# Designing a minibinder for an anti-sigma factor antagonist

How do you grip a surface that is partly oily, partly polar and partly charged? Nonpolar side chains want to be buried, but burying a polar group costs it its water, and a charge can attract one neighbor while repelling the next. Our target, an anti-sigma factor antagonist from a Verrucomicrobiota bacterium, offers all three kinds of chemistry on one largely helical face.

The target sequence: MIRRRSTPAASASNYRPMRLKESHENGVVIFALSGAIDLHYTATLRSLFQSKLNERCPALIVDLSAVDFIDSTGLATLIEYHRDAGWHGGVFSLAGINPNLKAIFDVVQFDKVLAIFPTVSEAKAAIKRGQVPPYIADEPANS

The starting binder, 70 residues long: NRREERFEEALRERQRAVRILNRYLRELLRAYRGGGDRRERRRYRRRFIRALIEFIELEEDIEEAEEELD

Predicted structure:
């Protein structure tokens, strides 16, 4: 367990509710999230992601700079979108990992699963240059 | 009835899967903080990532079961 003095684990139920602001720039959709991304809110986030899958969104950035807390279910939801968007060649990246989240992202090495940038501007630039690959399974599922 | 039983069972499986995920994440964090070598950290990380993918598949199964209750 990460030290609680500087972490959101002091009281998980006291985090701000998850909020999402959607914006669009040059064919890139940006989900600016705030608050907590945990089991309480992952169903809502999955629904918003499903909407982008249905429209075959070519590029999505999740801005985590205002996110206070994320748990395993929130991490799963991010990976799920990356994988599913790969079916239509859609690219996905994270931006703005703040200090409250850094320890979890570092130990999971989430940057080996999907692209992460310090800022949304850098993520947009990388997407424009073709430097953000879609999900590619090394071993396709047999079923 | 049968469809309701399947859906309720899937929700119970979800609760167990969340507990397993949280345990694996805690163990990964402990290995990282405890100075585990790179092979040990990689093993714990792979286990956690595999569990995340299995959880995603379970979420899909739950959605299918819920739609059948329609």
């Amino acid at each position: 367990m990460i030290r609680r003095r500087s972490t959101p684990a002091a009281s998980a139920s006291n985090y701000r509710p998850m909020r999402l602001k959607e914006s669009h720039e040059n064919g890139v959709v940006i989900f600016a999230l705030s608050g907590a991304i945990d089991l309480h809110y992952t169903a809502t986030l999955r629904s918003l992601f499903q909407s982008k899958l249905n429209e075959r969104c070519p590029a999505l950035i999740v801005d985590l700079s205002a996110v206070d807390f994320i748990d395993s279910t929130g991490l799963a939801t991010l990976i799920e979108y990356h994988r599913d968007a790969g079916w239509h060649g859609g690219v996905f990246s994270l931006a703005g990992i703040n200090p409250n989240l850094k320890a979890i992202f570092d130990v999971v090495q989430f940057d080996k699963v999907l692209a992460i940038f310090p800022t949304v501007s850098e993520a947009k630039a990388a997407i424009k240059r073709g430097q953000v690959p879609p999900y590619i399974a090394d071993e396709p599922a047999n079923s | 009835n049968r469809r309701e039983e399947r859906f309720e069972e899937a929700l119970r499986e979800r609760q167990r899967a969340v507990r397993i995920l949280n345990r694996y994440l805690r163990e990964l964090l402990r290995a990282y903080r405890g100075g585990g070598d790179r092979r040990e950290r990689r093993r714990y990380r792979r286990r956690f990532i595999r569990a995340l993918i299995e959880f995603i598949e379970l979420e899909e199964d739950i959605e299918e079961a819920e739609e059948e209750l329609d």

Two binder helices meet the target, and each step makes one or more swaps in the best design so far. Every structure and binding effect here is computed, so however believable it looks, none has been measured.

## 1. What happens with Arg14Ala + Arg33Glu + Glu59Tyr + Glu60Tyr?

The binder's Arg14 and Arg33 have no lasting target contact, and Glu59 grazes the target's Arg46. Glu60 forms a salt bridge with the target's Arg83, close to its acidic Glu80 and Asp84.

Predicted binding is sharply reduced, and the swaps are dropped. No reliable complex emerges, so we cannot tell which is responsible.

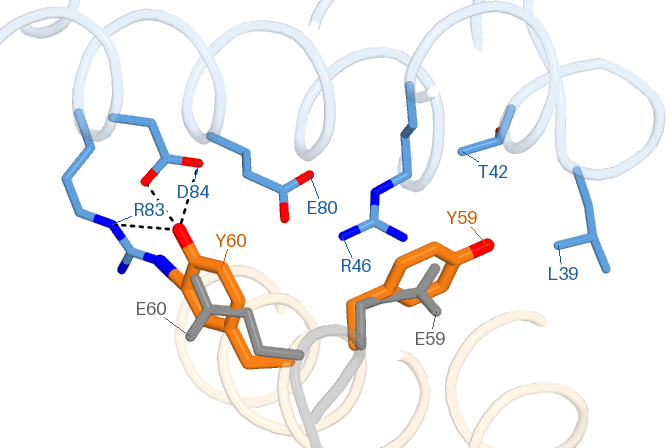
Glu59Tyr and Glu60Tyr near the target's Arg46, Glu80, Arg83 and Asp84, with old side chains gray, new ones orange and target residues blue. Only one of the repeated predictions is pictured each time, with dashes for its possible hydrogen bonds; the description keeps to bonds found in a majority of the models.

## 2. How does Leu21Phe + Arg26His + Tyr32Ile + Glu57Gly fare?

On the first helix, Leu21 rests against the target's Ser72 and Tyr32 against its Val107. The binder's Arg26 and Glu57 have no regular partner.

This variant ranks far worse and is discarded. Its placement on the target is uncertain. Glycine may loosen the second helix, but the four changes cannot be separated.

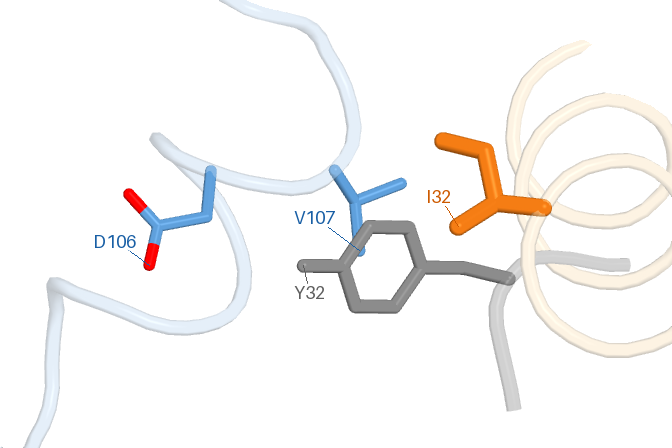
Tyr32Ile beside the target's Asp106 and Val107.

## 3. What does Arg14Gln do alone?

This swap removes the charge from a first-helix residue that makes no consistent contact.

Predicted binding is essentially unchanged, so arginine stays. Gln14 reaches the target's Leu39, a loop contact that apparently adds little.

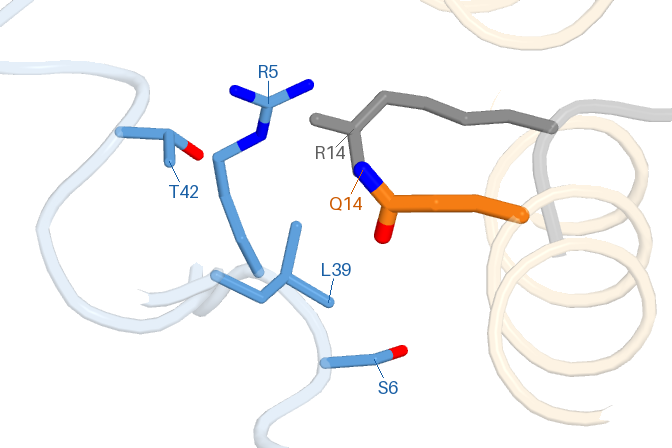
Arg14Gln near the target's Leu39 and Thr42.

## 4. What comes of Asn22Lys + Phe48Tyr + Glu59Arg + Glu63Asp?

The binder's Phe48 sits among the target's Ser72, Leu75 and Val108, while Asn22 skims Ser72. Glu59 brushes the target's Arg46, and Glu63 pairs with it.

The set scores far below the starting design and is rejected, with no dependable binding pose. Arg59 might repel Arg46, though nothing isolates that effect.

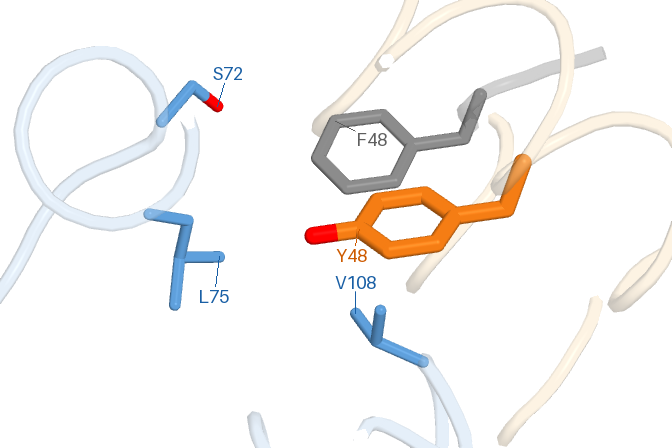
Phe48Tyr, laid onto the earlier design's pose, with the target's Ser72, Leu75 and Val108.

## 5. What difference does Leu28Val make?

Leu28, on the first helix, touches the target's Val107 and Val108.

Predicted binding is weaker, and leucine remains. Val28 meets only Val107. With one carbon fewer, it probably buries less of this nonpolar patch.

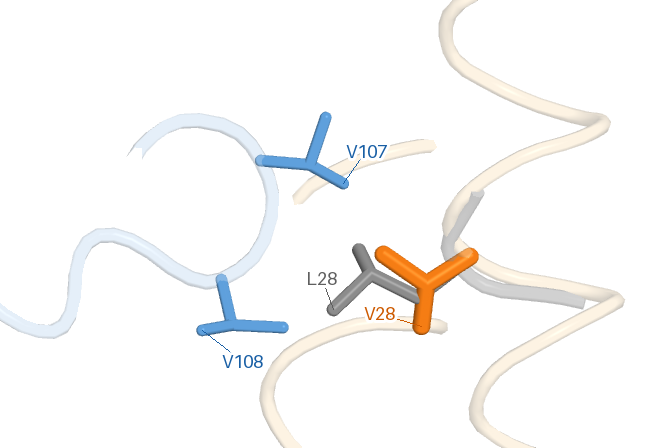
Leu28Val facing the target's Val107 and Val108.

## 6. How does the interface respond to Phe48Ser?

A small polar group replaces the second-helix ring that lies against the target's Ser72, Leu75 and Val108.

The swap is predicted to diminish binding greatly and is abandoned. No convincing complex forms in the model, likely because serine leaves a cavity where the ring was.

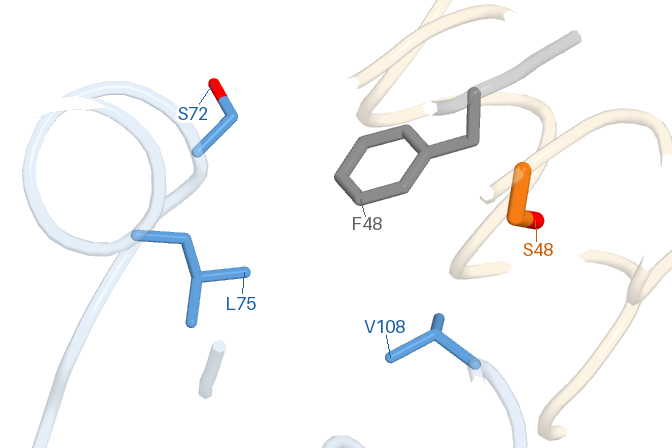
Phe48Ser with the target's Ser72, Leu75 and Val108.

## 7. Does Ile53Asp change anything?

Ile53 is a nonpolar second-helix residue with no persistent target contact.

Predicted binding is improved, making this the best design so far. Asp53 forms a salt bridge with the target's Arg83, which the binder's Glu60 gives up, and the binder's Glu63 now lies near the target's Glu80. Position 53 may simply be a better place from which to reach Arg83.

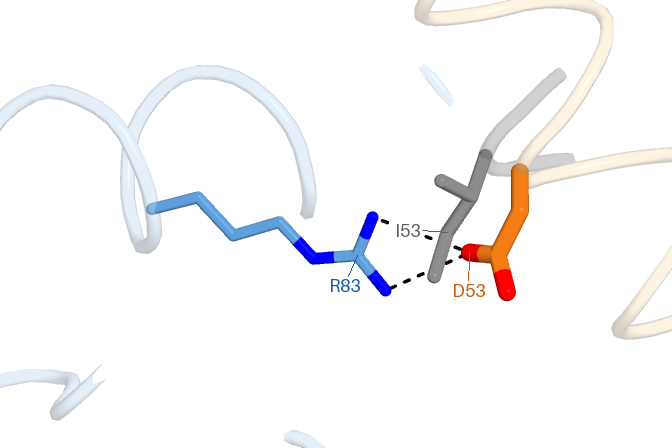
Ile53Asp and the target's Arg83.

## 8. What does Phe48Tyr do by itself?

This adds a hydroxyl to the ring that contacts the target's Ser72, Leu75 and Val108.

The variant ranks better, and Tyr48 is carried forward with Asp53. It loses touch with Leu75 but still covers Ser72 and Val108, and it now hydrogen-bonds to Ser72. Keeping the ring while satisfying a polar neighbor probably explains the gain. The same swap was part of step 4, so a group's result can hide a useful member.

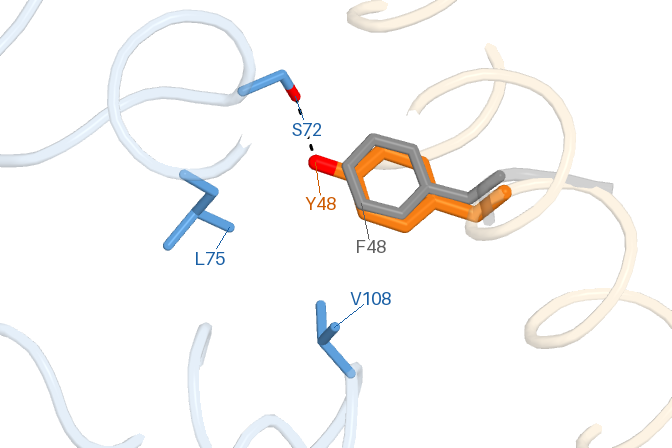
Phe48Tyr alongside the target's Ser72, Leu75 and Val108.

## 9. How does Leu21Phe behave alone?

The binder's Leu21 leans on the target's Ser72 from the first helix.

Phenylalanine scores below leucine and is not kept. Phe21 touches the target's Ser72 and Ala76 and gains a backbone hydrogen bond to Ser72. The binder's Val18 and Asn22 pick up the target's Leu39 and Asp71 respectively, but its Leu52 loses Ser72. The ring may be nudging the helices into a poorer fit.

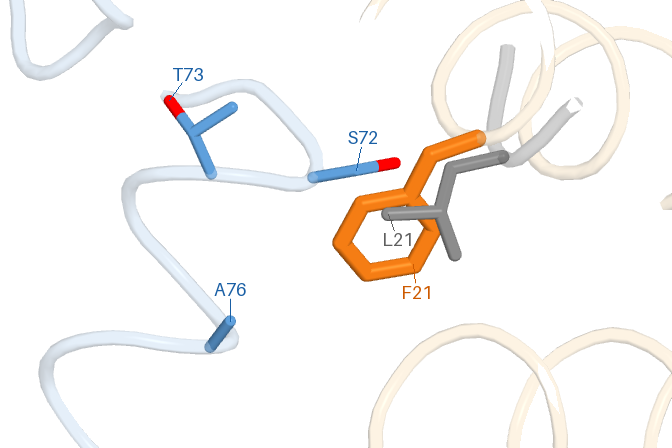
Leu21Phe near the target's Ser72, Thr73 and Ala76.

## 10. What about Leu28Tyr?

Here a larger, aromatic residue replaces the leucine against the target's Val107 and Val108.

Predicted binding is much weaker, so Leu28 stays. Tyr28 contacts only Val107, and its rigid, polar-tipped ring may fit this spot poorly.

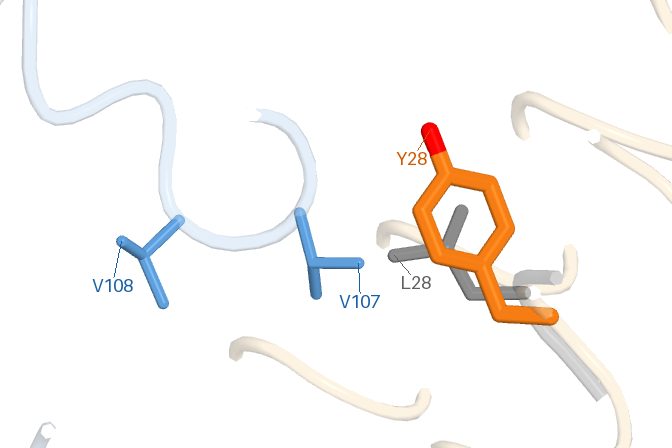
Leu28Tyr beside the target's Val107 and Val108.

## 11. What is the effect of Leu21His?

The leucine next to the target's Ser72 becomes a polar ring.

The design ranks far worse and is set aside. Yet His21 touches the target's Ser72 and Thr73, and both it and the binder's Asn22 hydrogen-bond to Ser72. The contacts do not explain the loss, though those bonds may not repay the cost of stripping water from histidine.

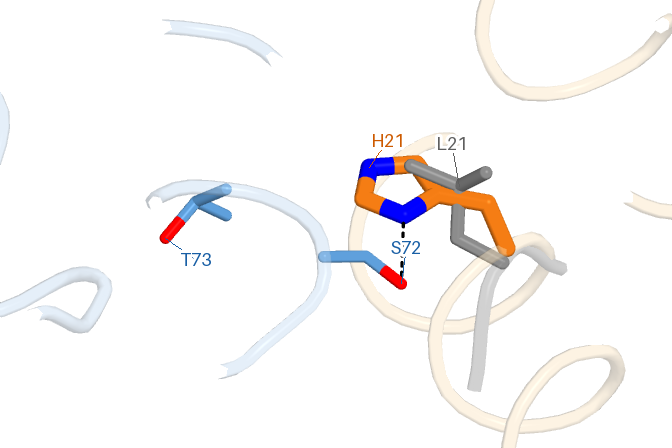
Leu21His with the target's Ser72 and Thr73.

## 12. Where does Leu21Phe + Leu29Asn + Glu60Asp + Glu63Asp lead?

The binder's Leu21 and Leu29 contact the target's Ser72 and Val107 respectively. Glu60 lies near the target's Glu80 and Asp84, while Glu63 pairs with its Arg46 and also neighbors Glu80.

Predicted binding is reduced, and none of the swaps is retained. Both aspartates pair with Arg46, and Phe21 meets Ser72 and Thr73. However, Asn29 hardly reaches Val107, and the binder's Leu25 loses the target's Ile104. Thinner nonpolar contact may contribute, as may Phe21, which was unfavorable alone.

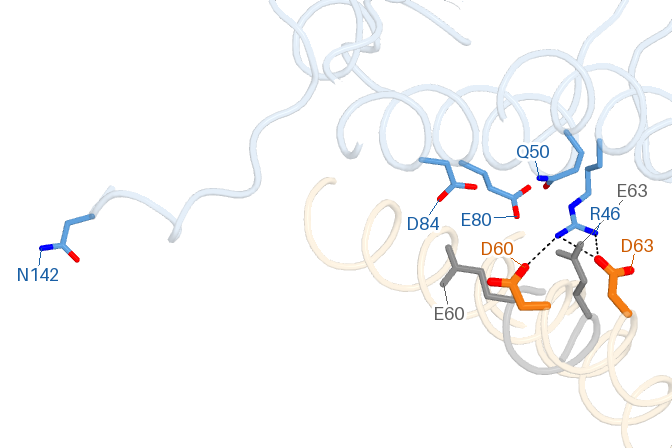
Glu60Asp and Glu63Asp near the target's Arg46, Glu80 and Asp84.

## 13. How much does Leu52Val matter?

From the second helix, Leu52 spans the target's Ser72 and Ala76.

Valine ranks worse, so leucine is retained. Val52 holds Ala76 but loses Ser72, suggesting that these small target residues need a partner with more reach.

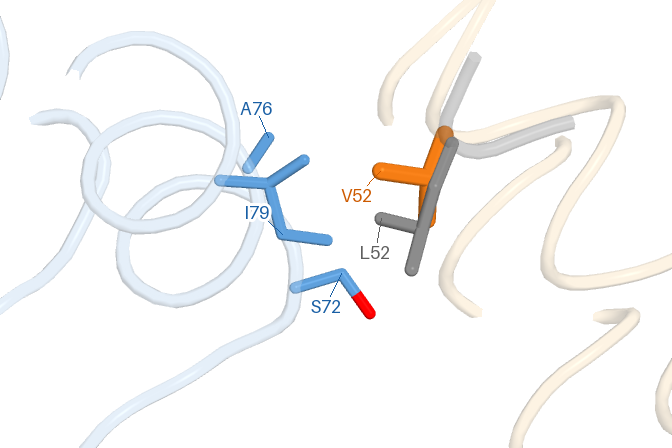
Leu52Val opposite the target's Ser72, Ala76 and Ile79.

## 14. What follows from Phe55Val?

One helical turn along, the binder's Phe55 covers the target's Thr73 and Ala76.

Predicted binding is greatly reduced, and the swap is discarded. Val55 finds no stable contact. A new salt bridge from the binder's Glu59 to the target's Arg46 apparently cannot replace the surface the ring buried.

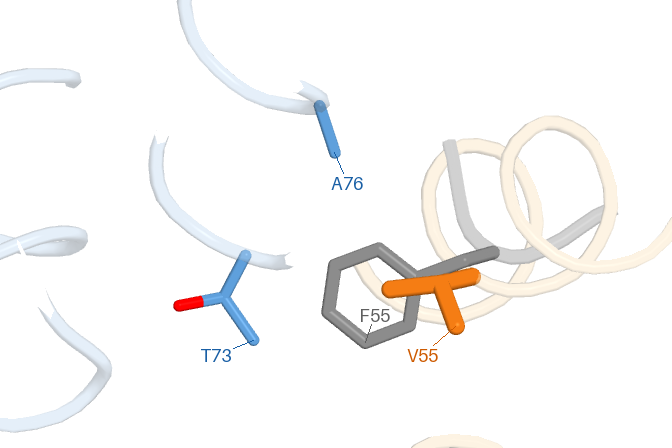
Phe55Val with the target's Thr73 and Ala76.

## 15. Which way does Tyr32Gln go?

Tyr32 lies against the target's Val107, a turn beyond the binder's Leu28.

The two versions rank about equally, and tyrosine stays. Gln32 still touches Val107, although Leu28 slips off the target's Val108. An aromatic ring seems optional at position 32.

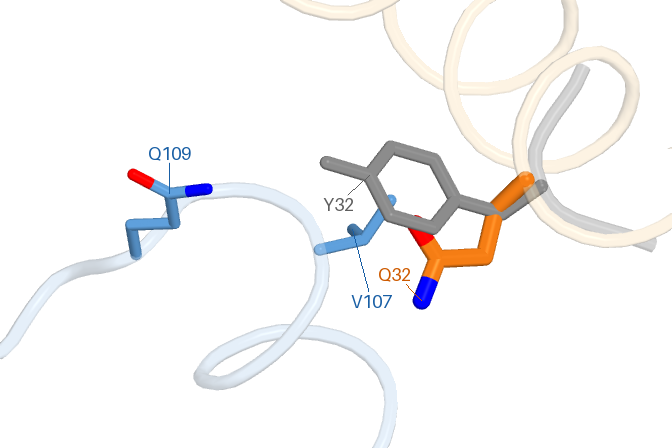
Tyr32Gln near the target's Val107 and Gln109.

## 16. What does Leu28Phe + Arg45Lys + Tyr48Lys + Ile56Tyr bring?

The binder's Leu28, Arg45 and Tyr48 all touch the target's Val108. Arg45 hydrogen-bonds to that residue's backbone, and Tyr48 to the target's Ser72. Ile56 nestles against the target's Ala76, Ile79 and Glu80.

Together they are predicted to diminish binding severely, and they are dropped. The model settles on no trustworthy arrangement. Losing the ring at 48 is a suspect, given step 6, but any of the four could contribute.

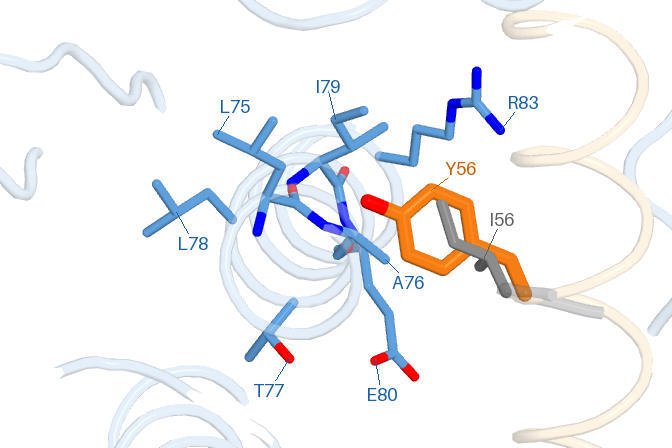
Ile56Tyr, laid onto the earlier design's pose, near the target's Ala76, Ile79, Glu80 and Arg83.

## 17. How does Phe55Tyr compare?

This time a hydroxyl is added to the binder ring over the target's Thr73 and Ala76.

Predicted binding is weaker, so Phe55 remains. Tyr55 touches the same residues, leaving no clear explanation in the contacts. Unlike Tyr48, it gains no hydrogen bond to the target, so its hydroxyl may be shielded from water without compensation.

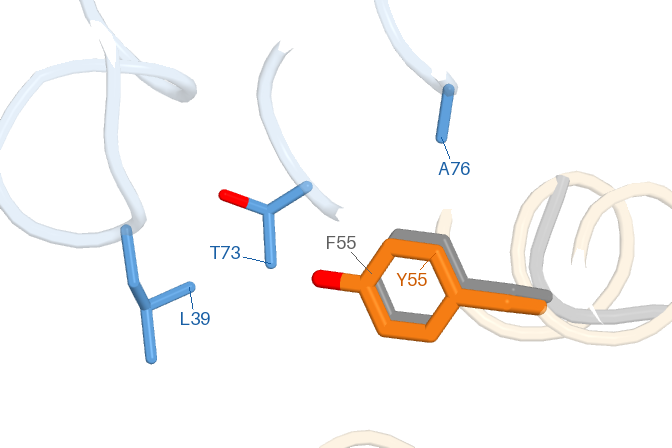
Phe55Tyr beside the target's Leu39, Thr73 and Ala76.

## 18. What results from Leu29Phe + Tyr32Val + Ile49Tyr + Glu60Arg?

The binder's Leu29 and Tyr32 both meet the target's Val107, and Ile49 only brushes its Val108 and Val113. Glu60 still faces the target's like-charged Glu80 and Asp84.

The combination is predicted to boost binding and becomes the best design so far. Phe29 spreads over the target's Ala103, Ile104 and Val107, while Val32 keeps hold of Val107. Tyr49 contacts the target's Ile79, Val108 and Val113 and hydrogen-bonds to the Val108 backbone, as the binder's Arg45 shifts its own bond to the Val107 backbone. Arg60 forms salt bridges with Glu80 and Asp84.

Broader nonpolar burial and a switch from repulsion to attraction are both plausible causes, but no single swap can claim the gain.

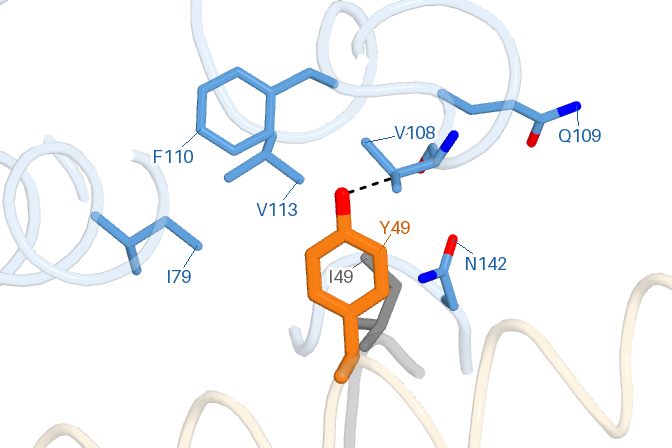
Ile49Tyr among the target's Ile79, Val108, Gln109 and Val113.

## 19. What happens with Leu28Ile?

The leucine against the target's Val107 and Val108 is exchanged for its isomer.

Predicted binding is about the same, and Leu28 is kept. Ile28 touches only Val107, and the binder's Arg60 now lies near the target's Arg46. Valine and tyrosine also lost Val108 but fared worse, so size and aliphatic character probably matter more than that particular contact.

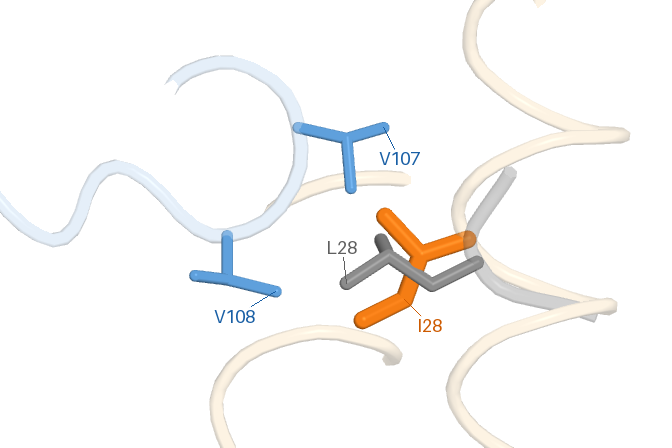
Leu28Ile facing the target's Val107 and Val108.

## What this target wants

The best design overall comes from step 18. It carries Leu29Phe + Tyr32Val + Phe48Tyr + Ile49Tyr + Ile53Asp + Glu60Arg and ranks far better than the start, with a confidently predicted interface.

Its sequence: NRREERFEEALRERQRAVRILNRYLRELFRAVRGGGDRRERRRYRRRYYRALDEFIELERDIEEAEEELD

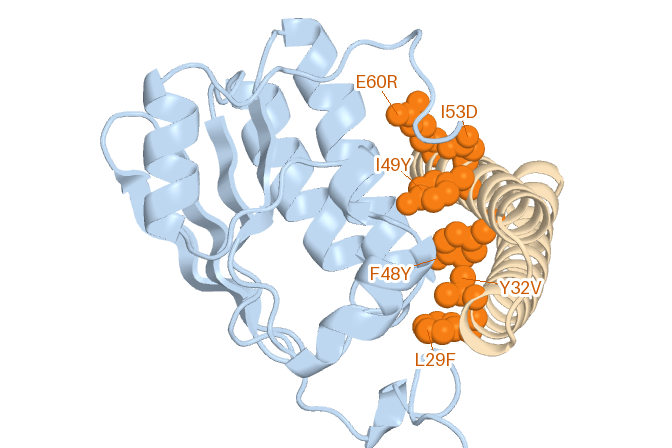
The final complex, with the target pale blue, the binder pale orange and side chains that differ from the start as orange spheres.

The predictions favor a well-fitted nonpolar core. Around the target's Ser72, Thr73 and Ala76, that means leucine at binder positions 21 and 52 and phenylalanine at 55, with Ile56 extending toward the target's Ile79. Position 48 favors a ring, preferably tyrosine, which can hydrogen-bond to Ser72.

Against the target's Val107 and Val108, binder position 28 favors leucine or isoleucine, while 32 is more forgiving. Phe29 and Tyr49 broaden the coverage, though they were tested only in a group, and Arg45 bonds to the target's backbone.

At the charged edge, the predictions favor complementary partners: Asp53 for the target's Arg83, Glu63 for its Arg46, and Arg60 for its Glu80 and Asp84. Of these, only Asp53 was shown to help alone.

The models argue against shrinking binder positions 28, 48, 52 or 55, putting rings at 21 or 28, and adding a hydroxyl at 55. Extra hydrogen bonds and salt bridges do not appear to make up for a poorer fit in the core.